# Design review of a minibinder against a Sphingobacterium HPt domain

A phenylalanine lay at the heart of the target site, on a mostly helical surface with a group of methionines to one side and tyrosines and a histidine to the other. The target was an HPt domain-containing protein from Sphingobacterium, possibly a single domain of it, and the binder was a 77-residue minibinder that met it with two helices. Nothing was measured: all structures and binding effects were computational predictions.

Target sequence: MKNYTILNPDVIQANMMNNRDMIRQFISLYLTQTPLDFEALKIAVANSDHTEIANKAHHIKPTMEYVGASDLRKKFQELEDYGKNKEDMEIILHYFTKTESFFQIFLQELKSYYDGISLGLLDENE

Starting binder: SPPEKAQKLIEKVFYAIFDNLEIMQDLEELLEELKGSVSSGEIKEAIKTIKEVIESFEELFKNLVELHNELIKAAAQ

Computed backbone of the complex, before any changes:
């Protein structure tokens, strides 16, 4: 199915043992926490704080894995590496801007998925 | 220090939710393995017990998510 380009519902369903109520609660947790995590990274980038960029990107990575957001996980891994290596901030900012676009799509997909579960419209046909 | 303690607790609860999920995943795998085993009275009782433990972890998962939400709200005040 072409509704999800960042999020992977098959990974979510497998990780949550196909438990619809748990999936709904797990996605609600992500809708609350991941914007806060991303904002902390955004502040670190705005402050040109390489150590904090690495730390904040490191904290976001595993949460992307649990929902099958492999492209985002990879982008946060690269931002972590850029922070650790003290990469030029012009390069980091460019890559962060690209990452932010993917993250906004991820949030839209999370909300769409959450609404589908809440309405009982979770569809195993992709 | 109290705001720092609240943020640390929020983080601990967040990670505890993932630990809870990992335990449930392991229990579901064990449950499926036992269901594929030769049936015995003791295997049937083990299956029943594991299902009850999984249900307890499901309830704990719900409570931890709610606690996280309440801690976020409290920290925002």
């Amino acid at each position: 199915m072409k509704n999800y380009t960042i999020l992977n519902p098959d990974v979510i369903q497998a990780n949550m043992m196909n438990n619809r109520d748990m999936i709904r609660q797990f996605i609600s947790l992500y809708l609350t926490q991941t914007p806060l995590d991303f904002e902390a990274l955004k502040i670190a980038v705005a402050n040109s704080d390489h150590t904090e960029i690495a730390n904040k990107a490191h904290h976001i990575k595993p949460t992307m894995e649990y929902v099958g957001a492999s492209d985002l996980r990879k982008k946060f891994q690269e931002l972590e590496d850029y922070g650790k290596n003290k990469e030029d901030m012009e390069i980091i900012l460019h890559y962060f801007t690209k990452t932010e676009s993917f993250f906004q799509i991820f949030l839209q997909e999370l909300k769409s998925y959450y609404d589908g579960i809440s309405l009982g419209l979770l569809d195993e046909n992709e | 220090s109290p705001p720092e303690k609240a943020q640390k607790l929020i983080e601990k609860v967040f990670y505890a939710i993932f630990d809870n999920l990992e335990i449930m995943q392991d229990l579901e795998e064990l449950l499926e393995e036992l269901k594929g085993s030769v049936s015995s009275g003791e295997i049937k009782e083990a299956i029943k017990t594991i299902k009850e433990v999984i249900e307890s972890f499901e309830e704990l998962f719900k409570n931890l998510v709610e606690l996280h939400n309440e801690l976020i709200k409290a920290a925002a005040q």

Each variant was built on the baseline, the best design up to that point, and compared with it.

Variant 1 put glutamine in place of Phe61, which reached from the binder's second helix to target Met16, Met22 and Phe26. The binder was predicted to bind far less readily, and the baseline stood. No reliable docked arrangement emerged, probably because a polar amide was a poor substitute for a ring among these greasy side chains.

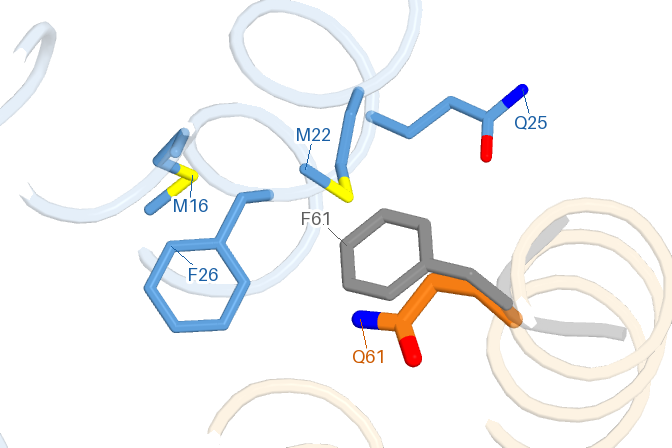
Glutamine (orange) in place of Phe61 (gray), with target Met16, Met22, Gln25 and Phe26 (blue). These views use one predicted model apiece and draw its polar contacts as dashes; the text follows the consensus of the predictions, so the two can differ.

Variant 2 combined tyrosine in place of Ile17, isoleucine in place of Leu21 and Met24, and glutamate in place of Lys62. On the target, Ile17 had touched Leu29; Leu21 had touched Met16, Phe26 and Tyr66; Met24 had touched Met17 and Met22; and Lys62 had touched Gln25. The modelled interface was much less stable, and the edits were dropped. The binder again could not be placed with confidence, and no single edit could be blamed.

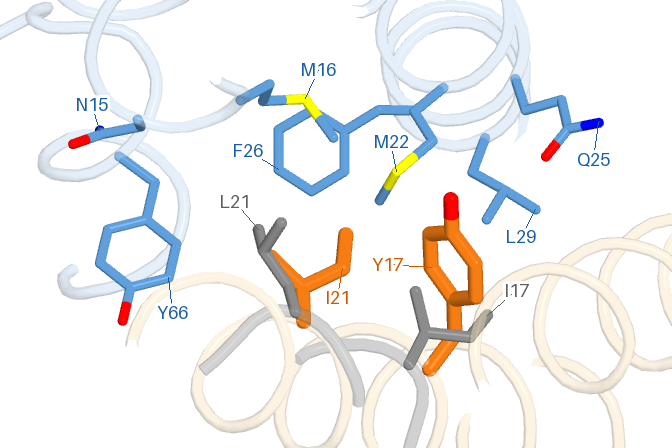
Isoleucine in place of Leu21 and tyrosine in place of Ile17, near target Met16, Phe26, Leu29 and Tyr66.

Variant 3 had alanine in place of Glu28 and Glu58, and leucine in place of Phe61 and His68. Glu28 had rested on target Met17, Glu58 on Asn19 and Met22, Phe61 on Met16, Met22 and Phe26, and His68 on Leu29 and Gln33. Computed against the baseline, the outcome was strongly negative for binding, and the variant was discarded. The binder docked differently, with Leu68 on target Phe26 and the other edited residues lacking stable partners. Removing so much at once likely undid the original fit.

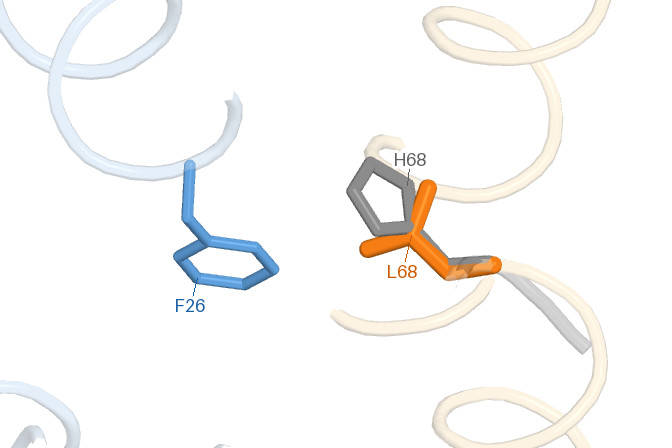
Leucine in place of His68 beside target Phe26, with the old binder laid onto the new pose.

Variant 4 tried valine in place of Leu21, the first-helix residue against target Met16, Phe26 and Tyr66. The binder was predicted to bind more readily, and this became the baseline. Val21 kept target Met16 and Tyr66 but no longer reached Phe26. The contacts alone did not explain the gain, though a shorter hydrophobic side chain may have let the helix settle more comfortably.

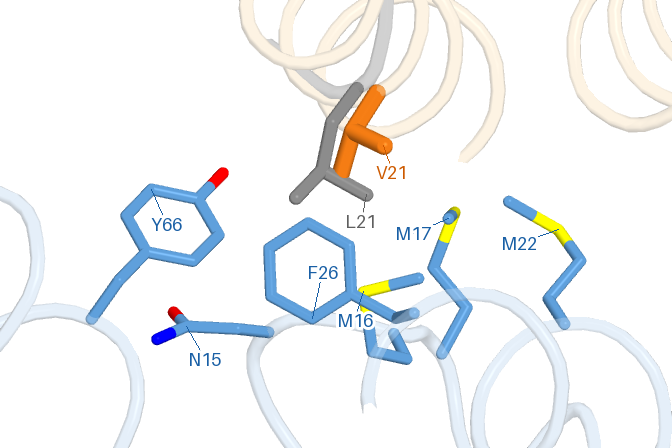
Valine in place of Leu21, with target Met16, Phe26 and Tyr66 among its neighbors.

Variant 5 placed glutamine in place of Glu11, which had no persistent target partner. The interface was plausibly less stable in the model, so Glu11 stayed. Gln11 only grazed target His59, while binder Tyr15 gained a hydrogen bond to that residue's backbone and Phe14 and Phe18 met target Thr63. These additions offered no explanation for the decline.

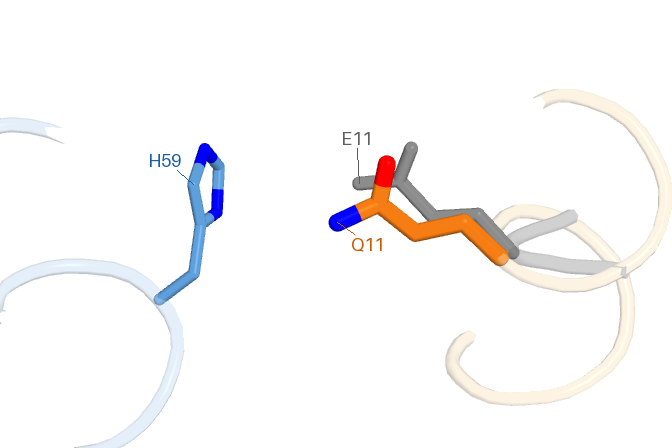
Glutamine in place of Glu11, near target His59.

Variant 6 brought tyrosine in place of Phe14, asparagine in place of Gln25 and threonine in place of Lys62. Phe14 had lain on target Leu29 and Gln33. Binder Gln25 had touched target Met17 and hydrogen-bonded to Tyr66 and the Asn15 backbone, while Lys62 had only brushed target Asp21 and Gln25. The computed outcome was positive for binding, and all three edits were carried forward. Tyr14 added target Thr63, Thr62 hydrogen-bonded to target Gln25, and Asn25 made only light contact. Binder Glu22 gained a bond to target Tyr66, while Glu58 lost its bond to target Asn19. This variant alone could not apportion the credit.

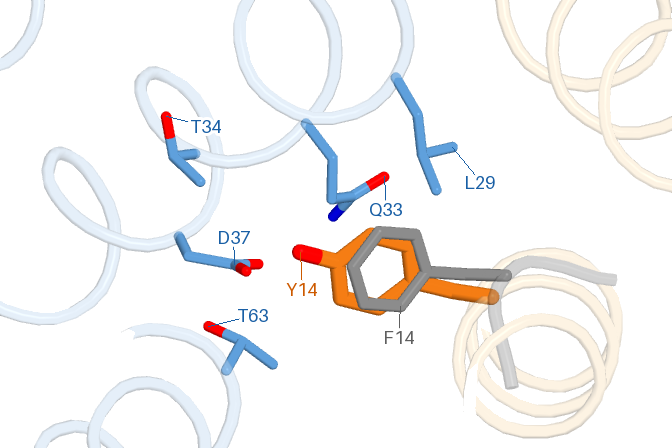
Tyrosine in place of Phe14, with target Leu29, Gln33, Thr34, Asp37 and Thr63.

Variant 7 set glutamate in place of Tyr14, whose ring covered target Leu29, Gln33 and Thr63. The binder was expected to bind far less readily, and tyrosine was retained. Glu14 kept target Gln33 and hydrogen-bonded to His59, but left Leu29 and Thr63 and came close to Asp37. Lost packing and repulsion between the two acids probably both contributed.

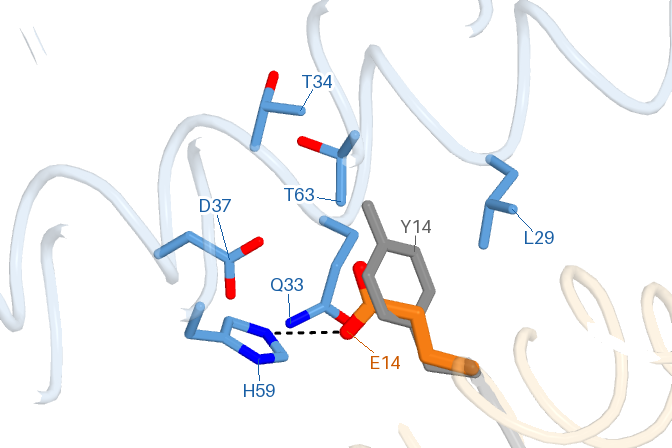
Glutamate in place of Tyr14, with target Leu29, Gln33, Asp37, His59 and Thr63.

Variant 8 used serine in place of Tyr14, glutamine in place of Glu28 and arginine in place of Ile72. Tyr14 had covered target Leu29, Gln33 and Thr63, Glu28 had met Met17, and Ile72 had met Thr32. The predicted interface was much less stable, and the baseline held. Gln28 and Arg72 kept those partners, but Ser14 scarcely reached target Gln33. The missing ring was the likeliest cause, although it was not isolated here.

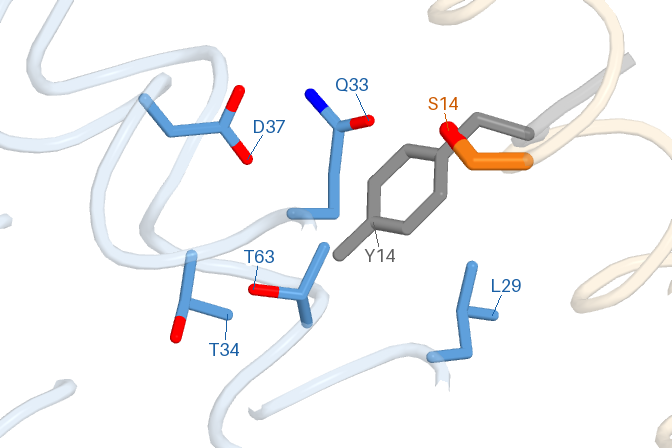
Serine in place of Tyr14, facing target Leu29, Gln33 and Thr63.

Variant 9 had valine in place of Phe61, which in this baseline touched target Met22, Gln25 and Phe26. The computed result was sharply negative for binding, so the edit was rejected. Val61 reached only target Met22, and binder Thr62 lost its hydrogen bond to target Gln25. Valine was hydrophobic but apparently too short to fill the space.

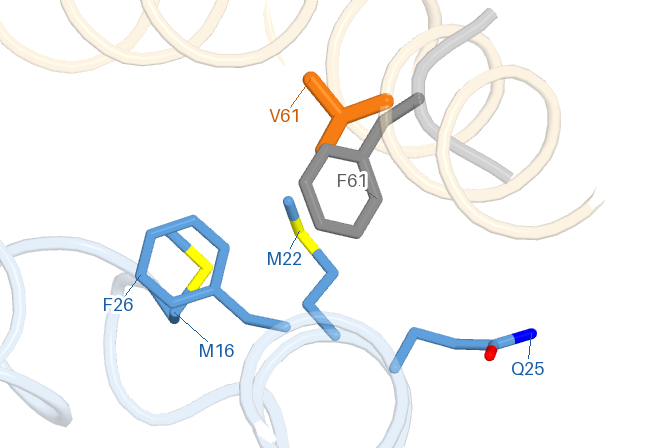
Valine in place of Phe61, with target Met16, Met22, Gln25 and Phe26.

Variant 10 put tryptophan in place of Phe61, against the same target residues. The binder was predicted to bind less readily, and phenylalanine remained. Trp61 kept all the old partners and added target Met16, yet binder Thr62 came away from target Gln25 entirely. The larger ring may have gained its packing at its neighbor's expense.

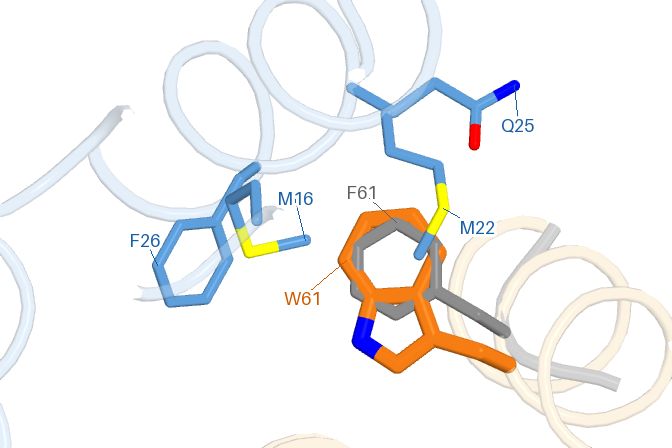
Tryptophan in place of Phe61, with target Met16, Met22, Gln25 and Phe26.

Variant 11 tried phenylalanine in place of Tyr14, on target Leu29, Gln33 and Thr63. The modelled interface was far less stable, and Tyr14 stayed. Phe14 touched the same residues, so the contacts did not account for the loss. The edit did isolate the hydroxyl as valuable in this baseline, perhaps because it suited the polar surroundings near target Gln33 and Asp37.

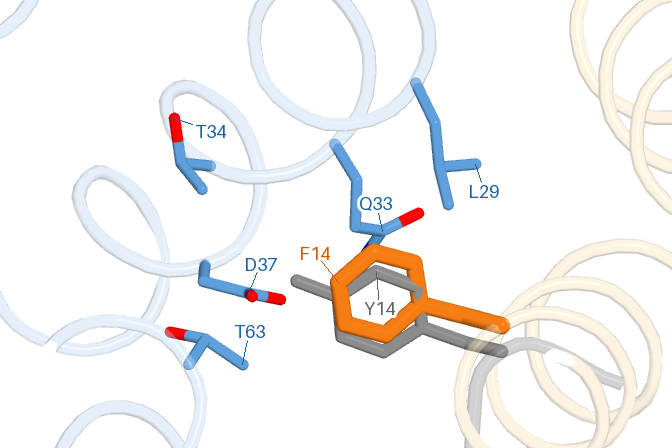
Phenylalanine in place of Tyr14, with target Leu29, Gln33, Asp37 and Thr63.

Variant 12 combined phenylalanine in place of Tyr15, leucine in place of Ile50, lysine in place of Glu55 and tyrosine in place of Thr62. Tyr15 had hydrogen-bonded to the backbone of target His59 and Thr62 to target Gln25; the other two had no lasting target contact. The computed outcome was about flat for binding, and the baseline was kept. Phe15 traded its bond for packing on target Thr63. Tyr62 spread over target Asp21, Met22 and Gln25 and bonded to the Met22 backbone. Gains and losses may have cancelled.

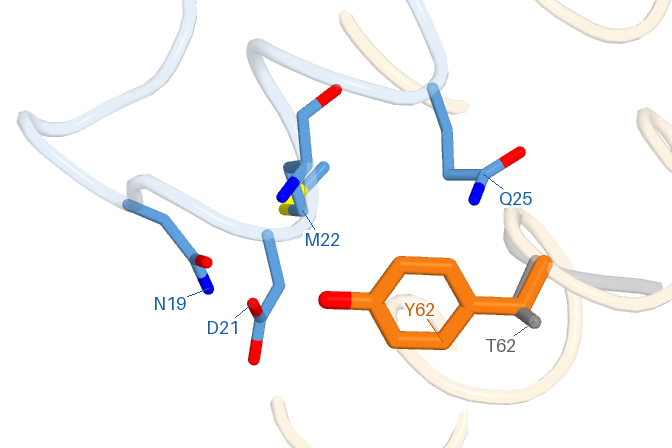
Tyrosine in place of Thr62, with target Asn19, Asp21, Met22 and Gln25.

Variant 13 placed glutamine in place of Met24, which lay against target Met17 and Met22. The binder was expected to bind less readily, and the edit was dropped. Gln24 touched both methionines, which suggested that the cost lay in chemistry rather than reach: an amide gives up bonds to water and gets little back from nonpolar partners.

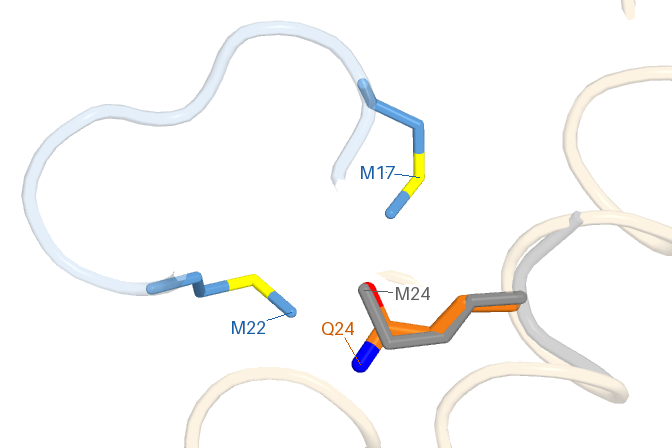
Glutamine in place of Met24, beside target Met17 and Met22.

Variant 14 carried leucine in place of Met24, valine in place of Asn25, tyrosine in place of Thr62 and glutamine in place of His68. Met24 had touched target Met17 and Met22, Asn25 had skimmed Ala14, Asn15 and Met17, and Thr62 had bonded to Gln25. His68 had packed on target Leu29, Thr32 and Gln33, with a hydrogen bond to the last. The predicted interface was much less stable, and no edit was kept. Val25 met target Asn15 and Tyr62 bonded to Asp21, but Leu24 lost Met22 and Gln68 only grazed Leu29 and Gln33. Binder Ile72 also left target Thr32, so loosening along the second helix was one possible cause.

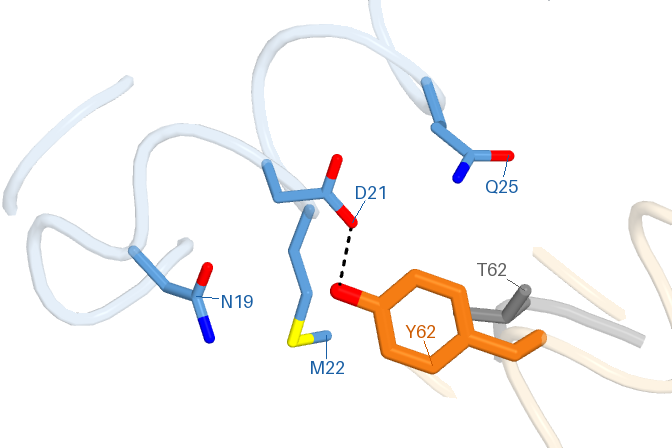
Tyrosine in place of Thr62, near target Asp21, Met22 and Gln25.

Variant 15 introduced aspartate in place of Glu22, glutamine in place of Glu58, isoleucine in place of Val65 and glutamine in place of Asn69. In that order, the old residues had bonded to target Tyr66, packed on Met22, packed on Gln25 and brushed Thr32. Computed against the baseline, the outcome was positive for binding, and all four were adopted. The first three kept their partners, and Gln69 lightly touched target Ser28. Binder Phe18, Val21 and Ile54 gained target Leu29, Asn15 and Met17, respectively, while Phe61 left target Gln25. A better overall seating seemed likely, though no edit could be singled out.

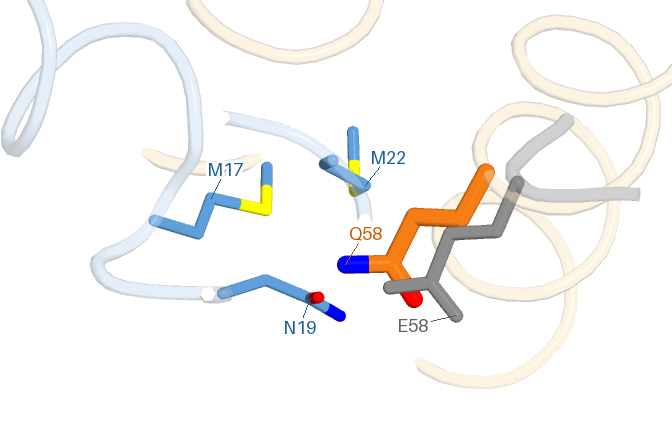
Glutamine in place of Glu58, with target Met17, Asn19 and Met22.

Variant 16 had isoleucine in place of Phe18, glutamine in place of Glu28 and phenylalanine in place of Gln58. Phe18 had spanned target Phe26, Leu29, Tyr30, Thr63 and Tyr66, while Glu28 touched Met17 and Gln58 touched Met22. The binder was predicted to bind less readily, and the baseline stood. Gln28 and Phe58 kept those partners, but Ile18 lost target Leu29 and Thr63. The smaller side chain may have underfilled this aromatic patch, although the other edits could have contributed.

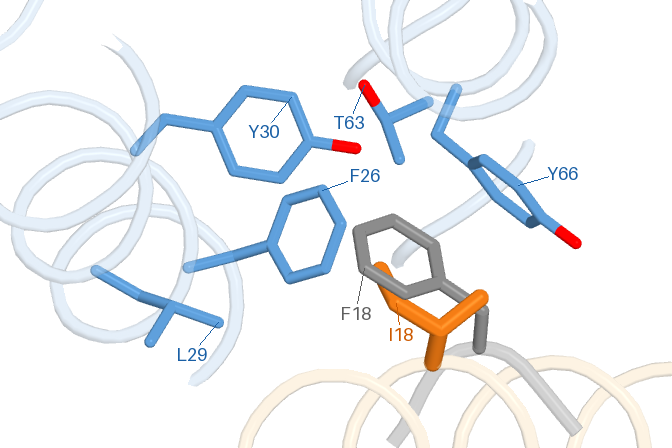
Isoleucine in place of Phe18, with target Phe26, Leu29, Tyr30, Thr63 and Tyr66.

Variant 17 set arginine in place of Tyr14, still on target Leu29, Gln33 and Thr63. The interface was plausibly less stable as modelled, so tyrosine was kept. Arg14 held target Gln33 and formed a salt bridge with Asp37, but gave up Leu29 and Thr63. Complementary charge apparently could not make up for the tyrosine's fit.

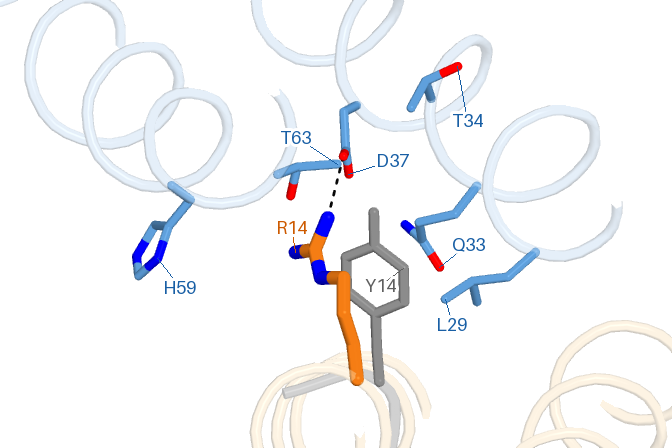
Arginine in place of Tyr14, with target Leu29, Gln33, Asp37 and Thr63.

Variant 18 put alanine in place of Glu11, Asp22 and Phe61. Glu11 now hydrogen-bonded to target His59 and Asp22 to target Tyr66, while Phe61 packed on target Met16, Met22 and Phe26. The computed outcome was heavily negative for binding, and the variant was set aside. Both bonds vanished, and Ala61 scarcely met target Met22. Given the earlier single edits, losing Phe61 probably mattered greatly, but the bonds' share was unresolved.

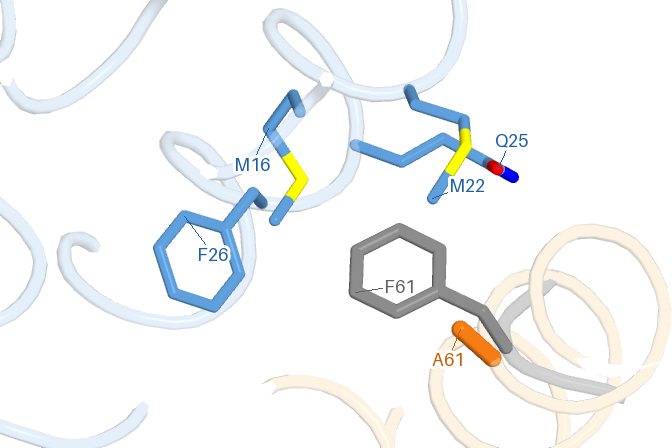
Alanine in place of Phe61, with target Met16, Met22, Gln25 and Phe26.

Variant 19 returned to glutamine in place of Glu11, this time with the glutamate bonded to target His59. The binder was predicted to bind about as before, and the baseline was unchanged. Gln11 had no stable partner, so that bond seemed to add little. The same edit had been unfavorable in variant 5, suggesting that its effect depended on the surrounding design.

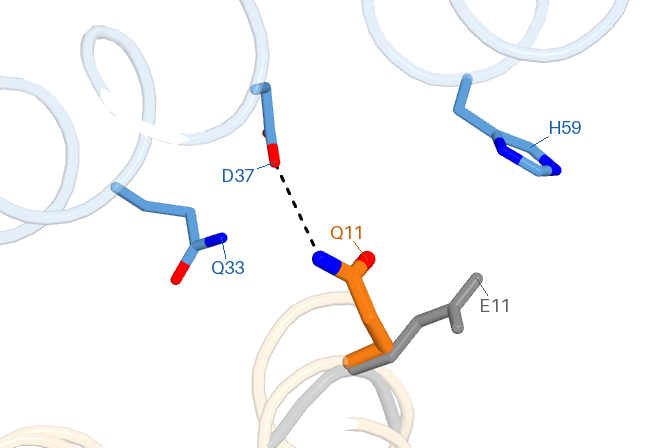
Glutamine in place of Glu11, with target Gln33, Asp37 and His59.

The best design overall was variant 15, which carried Tyr14, Val21, Asp22, Asn25, Gln58, Thr62, Ile65 and Gln69 as its changes from the start. It was predicted to bind far better than the starting binder, with a confidently modelled interface.

Final binder: SPPEKAQKLIEKVYYAIFDNVDIMNDLEELLEELKGSVSSGEIKEAIKTIKEVIESFQELFTNLIELHQELIKAAAQ

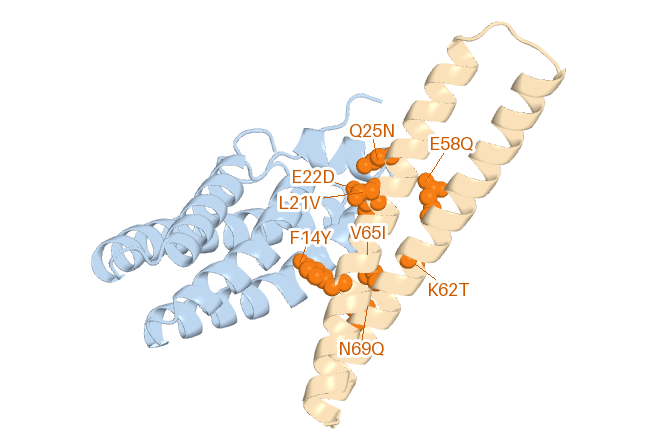
The final complex, with the target pale blue, the binder pale orange and side chains that differ from the start as orange spheres.

For this target, the predictions favored a closely fitted hydrophobic center. Binder position 61 did best as phenylalanine against target Met16, Met22 and Phe26, and position 14 as tyrosine over target Leu29, Gln33 and Thr63. Compact valine suited position 21 better than leucine, and methionine suited position 24, against the target's methionines, better than glutamine. Phe18 in the target's aromatic patch and His68 at target Gln33 also looked worth keeping, although neither was edited alone. Around this center, the favored design used short polar side chains: binder Asp22, Asn25 and Thr62 bonded to target Tyr66, Asn15 and Gln25, respectively.

The predictions argued against smaller, polar or oversized residues at position 61, against an acid at position 14 near target Asp37, and against giving up that tyrosine's hydroxyl or trading its ring for a salt bridge. Added contacts alone were a poor guide to predicted binding.